A single lysine stands among glutamates in a short loop between two strands of the target, a biotin attachment protein from Dictyoglomus. The strand that follows it begins with hydrophobic residues and ends with acidic ones. The binder is a 126-residue nanobody.

Target sequence: MVKNIVMPKVSDVMENGTVTTWLKKEGEKIQKGEPLLEIEVEKAIMEIESEYDGYLRKILVKEGETVPVGTVLAYVTDTLDEEIPE

Starting nanobody: DVQLVESGGGLVQAGGSLRVSCAASGRTSSLSLMGWFRQAPGKEREFVAAIILVFGITYYADSVKGRFTISRDSAKNTVYLQMNSLKPEDTAVYYCAAAVRVSLKRHRGTSAYDYWGQGTQVTVSS

This is the structural model for those sequences.
Amino acid sequence: MVKNIVMPKVSDVMENGTVTTWLKKEGEKIQKGEPLLEIEVEKAIMEIESEYDGYLRKILVKEGETVPVGTVLAYVTDTLDEEIPE
Amino acid sequence: DVQLVESGGGLVQAGGSLRVSCAASGRTSSLSLMGWFRQAPGKEREFVAAIILVFGITYYADSVKGRFTISRDSAKNTVYLQMNSLKPEDTAVYYCAAAVRVSLKRHRGTSAYDYWGQGTQVTVSS
């Protein structure tokens, strides 16, 4: 099953966030609670943890990109051979 | 680098109030999160409160909710912990902590913090 990593809303007034660092690479196994990426909102750097166990299959938003809250940042799947969206 | 200096600790009667302060100096513009931990004799350092400096969002341990208030100054280099309705079990060394990055789910753990102060003693007598 494909699960989405999305840009979280970390404050009531947040509209956008910037991905600053991906801490995992495509194809890497990840565990729930493990730091997955860092984002910048205003001047605060926020560490975003994985909500899932699985494999980081595809990064859709690259480091340095600013996107709205709710934007899909990456796909996670239970196994490496699952189909993922284009 | 960042240095943290606590002040304001002391001896207070149960039911009383005390305010401790933490002043940050050095490369403070890189800090996103500041907070307080405490350590009683023979116990591990435990989370008390934290604040996300730019947003003012606060977090509290359940044991202090409604009694303690964390705040920051307008320059965001100093944080305060106002401690009301103090109990003998609040007796501890209170440590200021600061982090470059905010862990939304792990900010209650000591590993989420990059810098630590020397601590200030708070003693609550019965």

Every structure here is a computed model, so each effect on binding is a prediction and not a measurement. Residues are numbered sequentially along each chain, without an antibody numbering scheme.

At the start, the nanobody's CDR3 runs along the target strand from Ile45 to Glu49. CDR1 touches target Ala44 and Ile45, and CDR2 lies near the loop that carries target Lys43. Each design mutates the reference, meaning the best nanobody so far, and is compared with it.

## Design 1: S103N

Ser103 in CDR3 only grazes target Glu47 and Glu49. With asparagine in its place, the design ranks better and becomes the reference. Asn103 hydrogen-bonds to both glutamates and rests against Glu49. The amide probably reaches acidic side chains that the shorter serine cannot engage well.

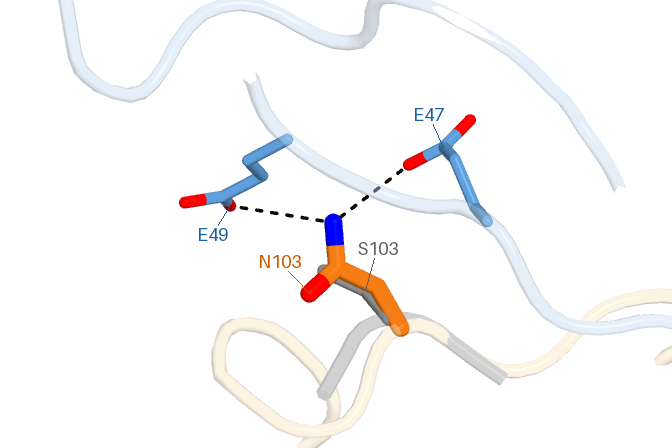
S103N beside target Glu47 and Glu49, with the old side chain gray, the new one orange and target residues blue. Throughout, dashed lines are the polar contacts of just the one model drawn; the discussion ignores those that don't recur across predictions.

## Design 2: L104W

Leu104 in CDR3 lies against target Val10 and Met46. Predicted binding is far weaker with tryptophan, and the reference stands. The model finds no reliable placement for this nanobody. The indole may be too large for the space leucine fills in this arrangement.

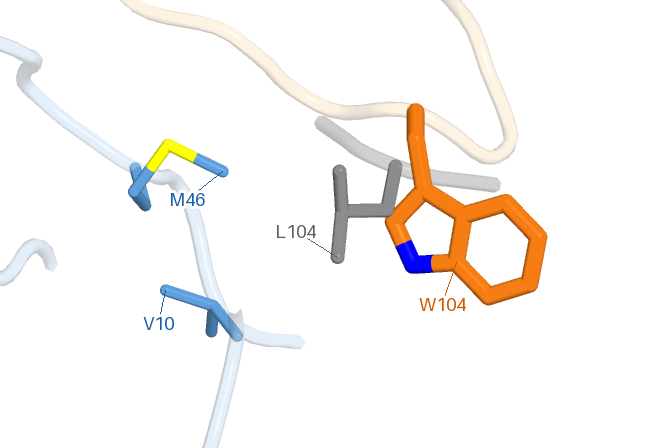
L104W overlaid on the reference pose, near target Val10 and Met46.

## Design 3: K105N + G109D

In CDR3, Lys105 brushes target Glu49, while Gly109 makes no lasting contact. The pair comes out ahead in the prediction, and both mutations are carried forward. Asn105 hydrogen-bonds to Glu49 and sits against it, whereas Asp109 stays clear of the target. A short amide may fit here better than a flexible lysine, despite the lost positive charge, though the two mutations are not tested separately.

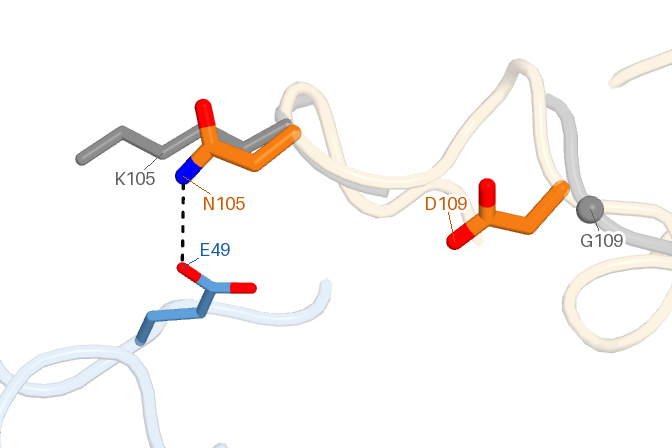
K105N + G109D, shown with target Glu49.

## Design 4: S32N + V102I + N103S

Ser32 in CDR1 touches target Ala44 and hydrogen-bonds to the Ile45 backbone. In CDR3, Val102 leans on target Met46 and pairs its backbone with Ile45 and Glu47, while Asn103 bonds to Glu47 and Glu49. This design ranks far worse and is dropped. Its binding pose is uncertain. Returning to Ser103 undoes an earlier gain, and the two larger side chains may also crowd the target strand.

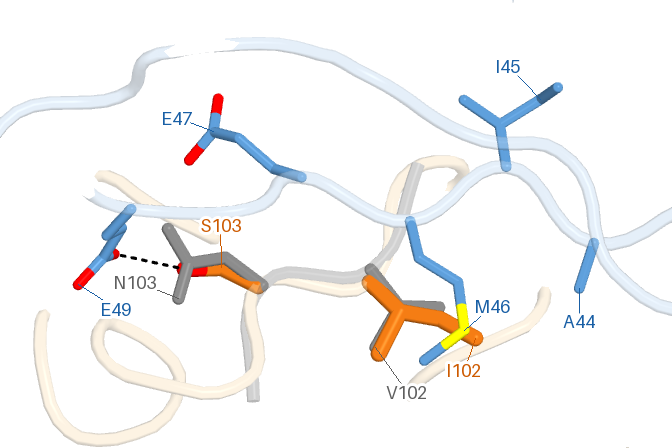
V102I and N103S along target Ala44, Ile45, Met46, Glu47 and Glu49.

## Design 5: V54F + R101N + V102F

Val54 in CDR2 contacts target Glu42 and Ala44. Arg101 in CDR3 lies on target Ile45 and forms a salt bridge with Glu38, and Val102 sits against the strand at Met46. The result is a much poorer predicted binder, so the reference is unchanged. No clear pose emerges. Two phenyl rings may be hard to fit where valines sat, and the salt bridge is removed at the same time.

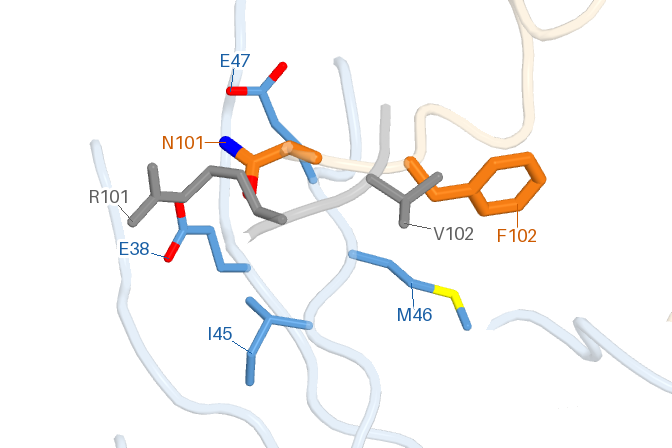
V102F and R101N near target Glu38, Ile45, Met46 and Glu47.

## Design 6: V54D + V100M

Val54 rests on target Glu42 and Ala44, and Val100 in CDR3 only skims Ile45. The design comes out far behind in the prediction and is set aside. The model cannot settle on a complex. Repulsion between the new aspartate and target Glu42 is plausible, but the methionine could contribute too.

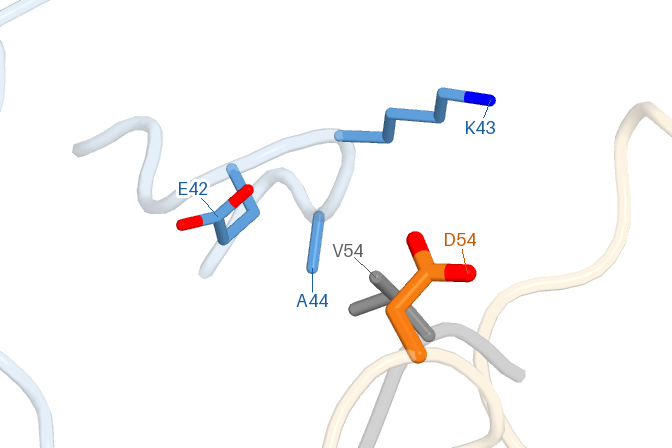
V54D beside target Glu42, Lys43 and Ala44.

## Design 7: L104W

The tryptophan substitution is now made on the reference carrying Asn105 and Asp109, where Leu104 touches target Met46. Once more it ranks far worse and is not kept. The pose is again unreliable, which suggests that those nearby mutations do not make room for the ring.

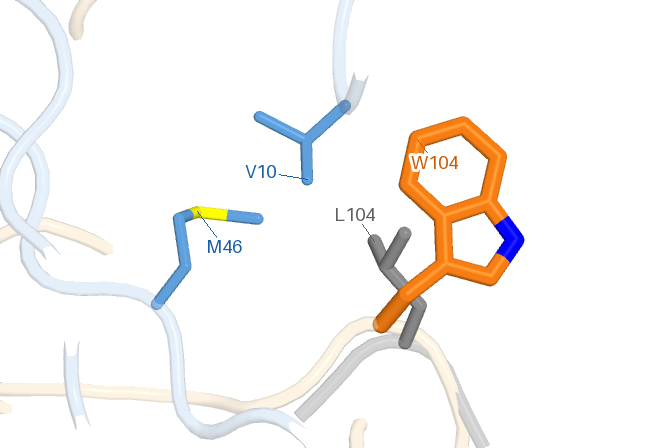
L104W superimposed on the reference pose, with target Val10 and Met46.

## Design 8: L31I + S32Q + N103S

In CDR1, Leu31 has no stable contact, and Ser32 meets target Ala44 and the Ile45 backbone. Asn103 bonds to target Glu47 and Glu49. Predicted binding is much weaker, and the reference holds. No dependable interface is modeled. As in design 4, a larger residue at 32 accompanies the loss of Asn103, so their effects cannot be separated.

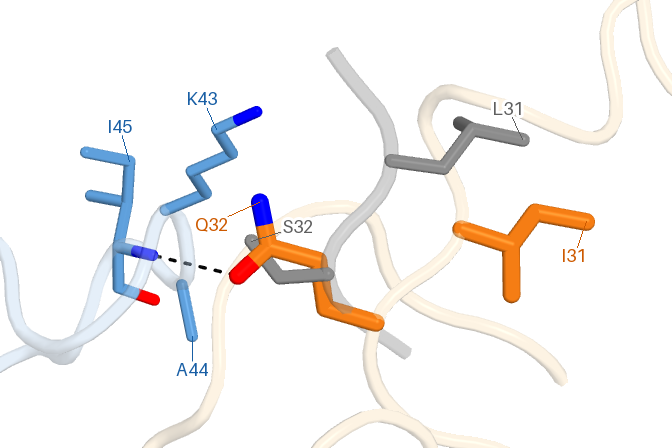
S32Q and L31I near target Lys43, Ala44 and Ile45.

## Design 9: V54T + V102S

Val54 contacts target Glu42 and Ala44, and Val102 covers Met46 while pairing with the strand's backbone. The design ranks far worse and is discarded. Its placement on the target is unresolved. Both mutations trade nonpolar surface for a hydroxyl, which may weaken packing. Serine also favors a strand conformation less than valine does.

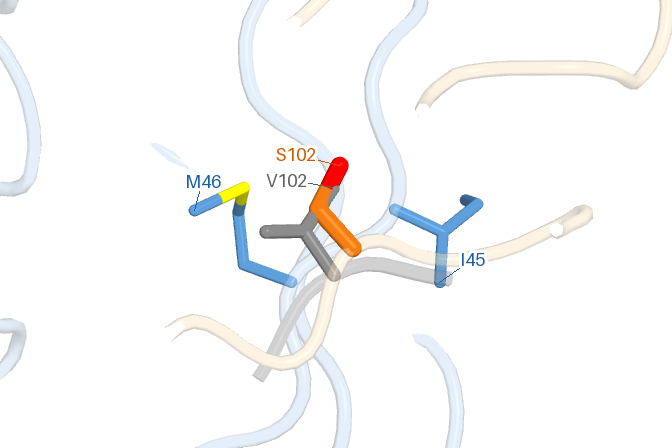
V102S laid onto the reference pose, beside target Ile45 and Met46.

## Design 10: F55N + R101L + L104W

Phe55 in CDR2 lies against target Ser11, Val41 and Glu42. Arg101 contacts target Ile45 and forms the salt bridge with Glu38, and Leu104 touches Met46. This combination comes out far ahead in the prediction and becomes the reference.

The nanobody shifts on the target. Asn55 hydrogen-bonds to the backbone of Val41 and Glu42, and Leu101 has no persistent contact. Trp104 nestles against target Val10 and Ile48 and pairs its backbone with Glu47.

Other nanobody residues find new contacts as well. Val54 reaches target Lys43, Tyr59 bonds to the Val10 backbone, and Asn105 bonds to the Glu49 backbone. Meanwhile Ser32 lets go of target Ala44 and Ile45, and Val102 loses its backbone bond to Ile45.

Since L104W alone ranks far worse twice, its fit appears to depend on one or both accompanying mutations. Removing the bulky Phe55 or the Arg101 salt bridge may allow a pose with room for the indole. No single mutation can be given the credit.

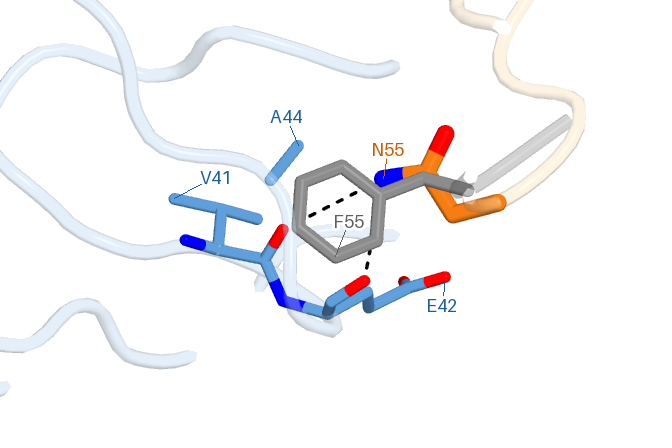
F55N with target Val41, Glu42 and Ala44, the previous nanobody laid onto the new pose.

## Design 11: N55L + R106Y

Asn55 bonds to the backbone of target Val41 and Glu42, and Arg106 in CDR3 forms a salt bridge with Glu49. The mutant is a far poorer predicted binder and is dropped. The model gives no trustworthy pose. Leucine cannot make side-chain hydrogen bonds and tyrosine has no positive charge, so polar anchors are probably lost at both ends of the site.

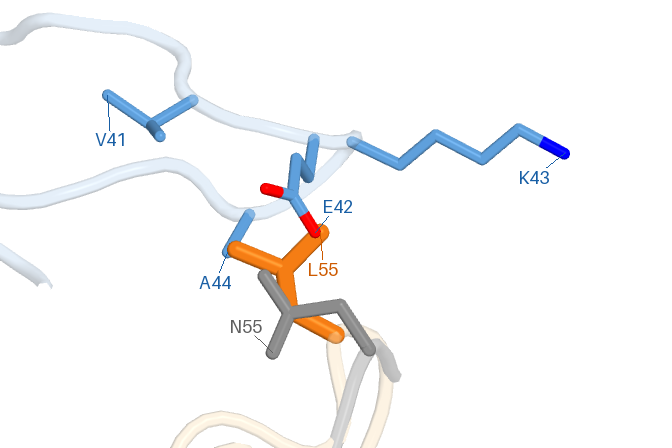
N55L overlaid on the reference pose, near target Val41, Glu42, Lys43 and Ala44.

## Design 12: I57L + R106P

Ile57 in CDR2 touches target Ser11, and Arg106 pairs with Glu49. Predicted binding is far weaker, leaving the reference in place. The complex is poorly defined. Proline removes the charge and constrains the CDR3 backbone, which seems more disruptive than swapping isoleucine for leucine, although neither is tested alone.

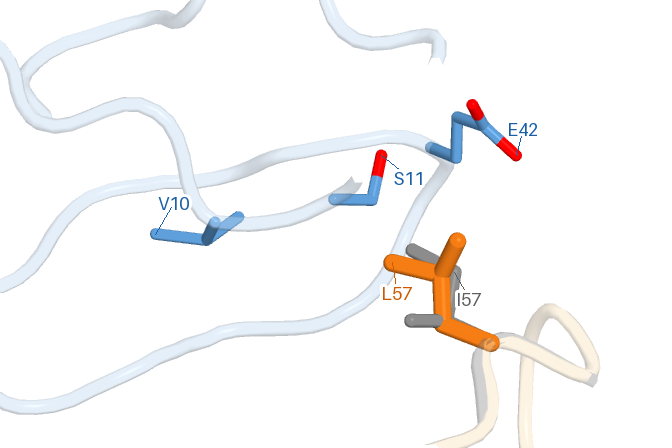
I57L placed on the reference pose, with target Val10, Ser11 and Glu42.

## Design 13: Y59F

Tyr59 in CDR2 hydrogen-bonds to the backbone of target Val10. With phenylalanine, the design ranks worse and is not adopted. The ring now makes only glancing contact with Val10. Because the hydroxyl is the sole chemical difference, the lost hydrogen bond is the likely cause.

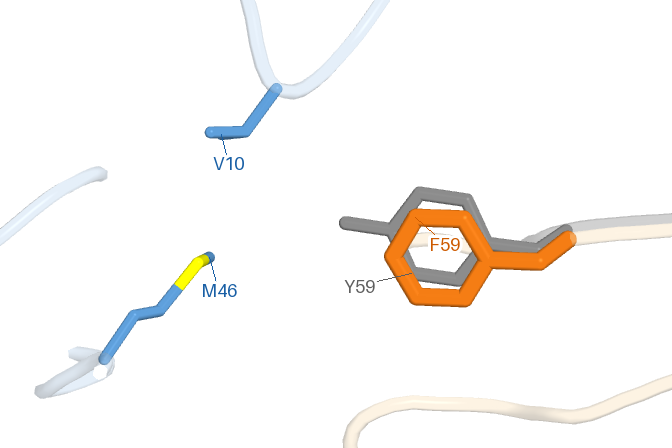
Y59F near target Val10 and Met46.

## Design 14: Y59F + N103L

Tyr59 bonds to the target Val10 backbone, and Asn103 bonds to Glu47 and Glu49. The design comes out behind in the prediction, so the reference stays. Phe59 again scarcely reaches Val10, and Leu103 rests on Glu47 without hydrogen bonds. Leucine seems to fit the space, but Y59F already ranks worse alone, so any added cost from N103L is unclear.

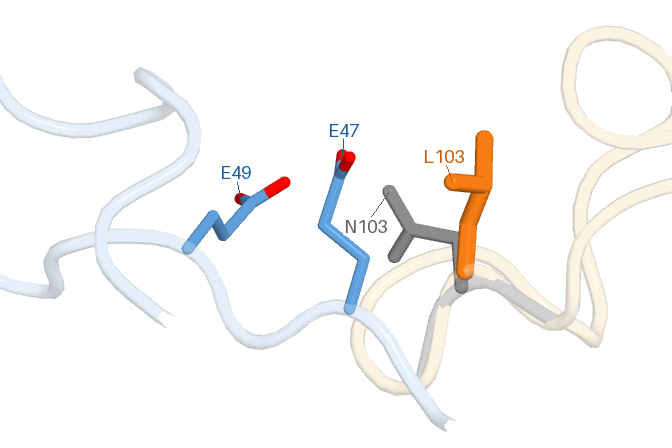
N103L beside target Glu47 and Glu49.

## Design 15: L101G + V102A + R106S

Leu101 makes no regular contact. Val102 lies on target Met46 and pairs its backbone with Glu47, and Arg106 forms the salt bridge with Glu49. The design ranks far worse and is rejected. No convincing pose is found. Trimming these side chains removes packing and charge, and glycine may also loosen CDR3.

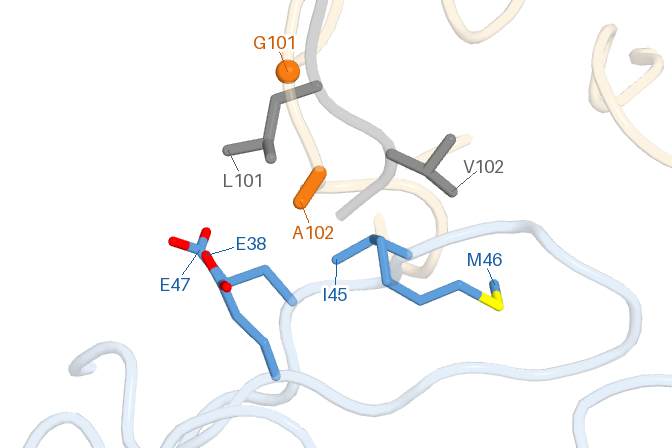
V102A and L101G overlaid on the reference pose, with target Glu38, Ile45, Met46 and Glu47.

## Design 16: V102S + N103L

Val102 contacts target Met46 and the Glu47 backbone, and Asn103 bonds to Glu47 and Glu49. This is a much poorer predicted binder, and it is not carried forward. The model cannot place it reliably. Design 14 retains a pose with Leu103, which points toward the loss of Val102, alone or in combination, as the larger problem.

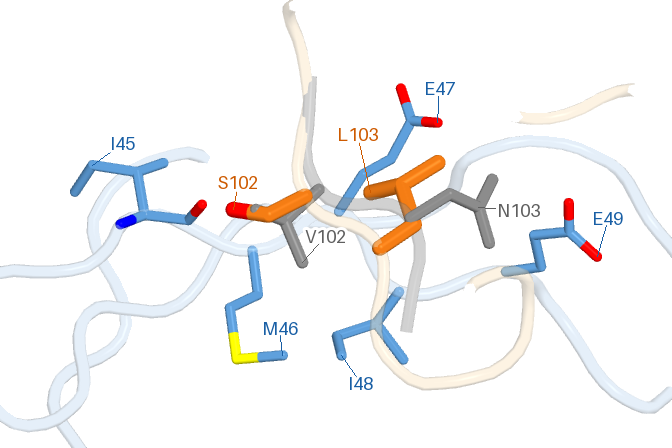
V102S + N103L laid onto the reference pose, along target Ile45 to Glu49.

## Design 17: N55E + W104S

Asn55 bonds to the backbone of target Val41 and Glu42. Trp104 sits against Val10 and Ile48, with a backbone bond to Glu47. The pair comes out far behind in the prediction, and the reference remains. Its pose is indeterminate. Serine probably leaves the hydrophobic patch uncovered, while glutamate brings a negative charge close to target Glu42.

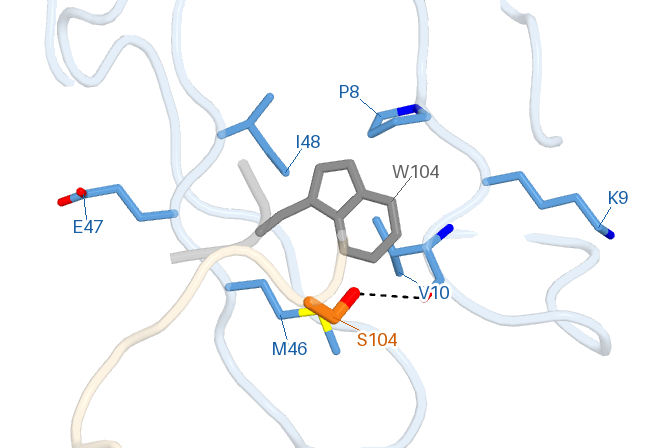
W104S among target Pro8, Lys9, Val10, Met46, Glu47 and Ile48.

## Design 18: I52R + I57L + R106Q

In CDR2, Ile52 contacts target Met46 and Ile57 contacts Ser11, while Arg106 in CDR3 pairs with Glu49. Predicted binding is much weaker, and the mutations are dropped. No well-defined complex results. Arginine at 52 may force a charge against the methionine, and glutamine at 106 cannot form the salt bridge.

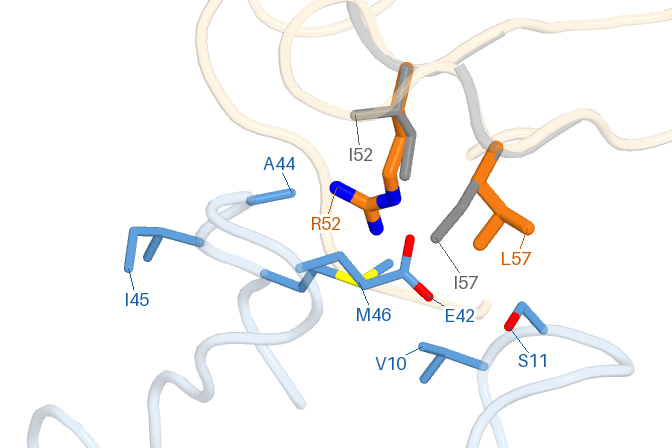
I52R and I57L superimposed on the reference pose, near target Val10, Ser11, Glu42, Ala44, Ile45 and Met46.

## The resulting nanobody

Design 10 is the best overall. It carries F55N + R101L + S103N + L104W + K105N + G109D, ranks far better than the start, and has a confidently predicted interface.

Final sequence: DVQLVESGGGLVQAGGSLRVSCAASGRTSSLSLMGWFRQAPGKEREFVAAIILVNGITYYADSVKGRFTISRDSAKNTVYLQMNSLKPEDTAVYYCAAAVLVNWNRHRDTSAYDYWGQGTQVTVSS

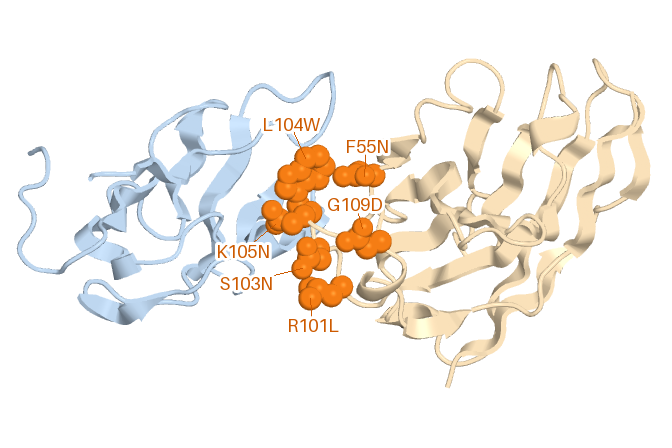
The whole final complex, with the target pale blue, the nanobody pale orange and the side chains that differ from the start as orange spheres.

## What this target wants

The predictions favor a CDR3 that pairs with the target strand, with backbone bonds from nanobody positions 102 and 104 to Glu47 and from 105 to Glu49. Its side chains match the chemistry they face. Val102, helped by Ile52 from CDR2, covers target Met46, and Trp104 covers Val10 and Ile48. Asparagines at 103 and 105 and arginine at 106 supply hydrogen bonds and positive charge to the acidic end of the strand.

In CDR2, the favored pose uses a small amide at 55 for the backbone of target Val41 and Glu42, and a tyrosine hydroxyl at 59 for the Val10 backbone. Nonpolar Val54 rests on target Lys43 and Ala44, and Ile57 on Ser11. The CDR1 contacts and the salt bridge to target Glu38 are dispensable in this pose.

The predictions argue against removing the Tyr59 hydroxyl, and against introducing Trp104 while Phe55 and Arg101 both remain. They also disfavor replacing Val54, Val102 or Arg106, and placing acidic residues near target Glu42, though that evidence comes only from combined mutations.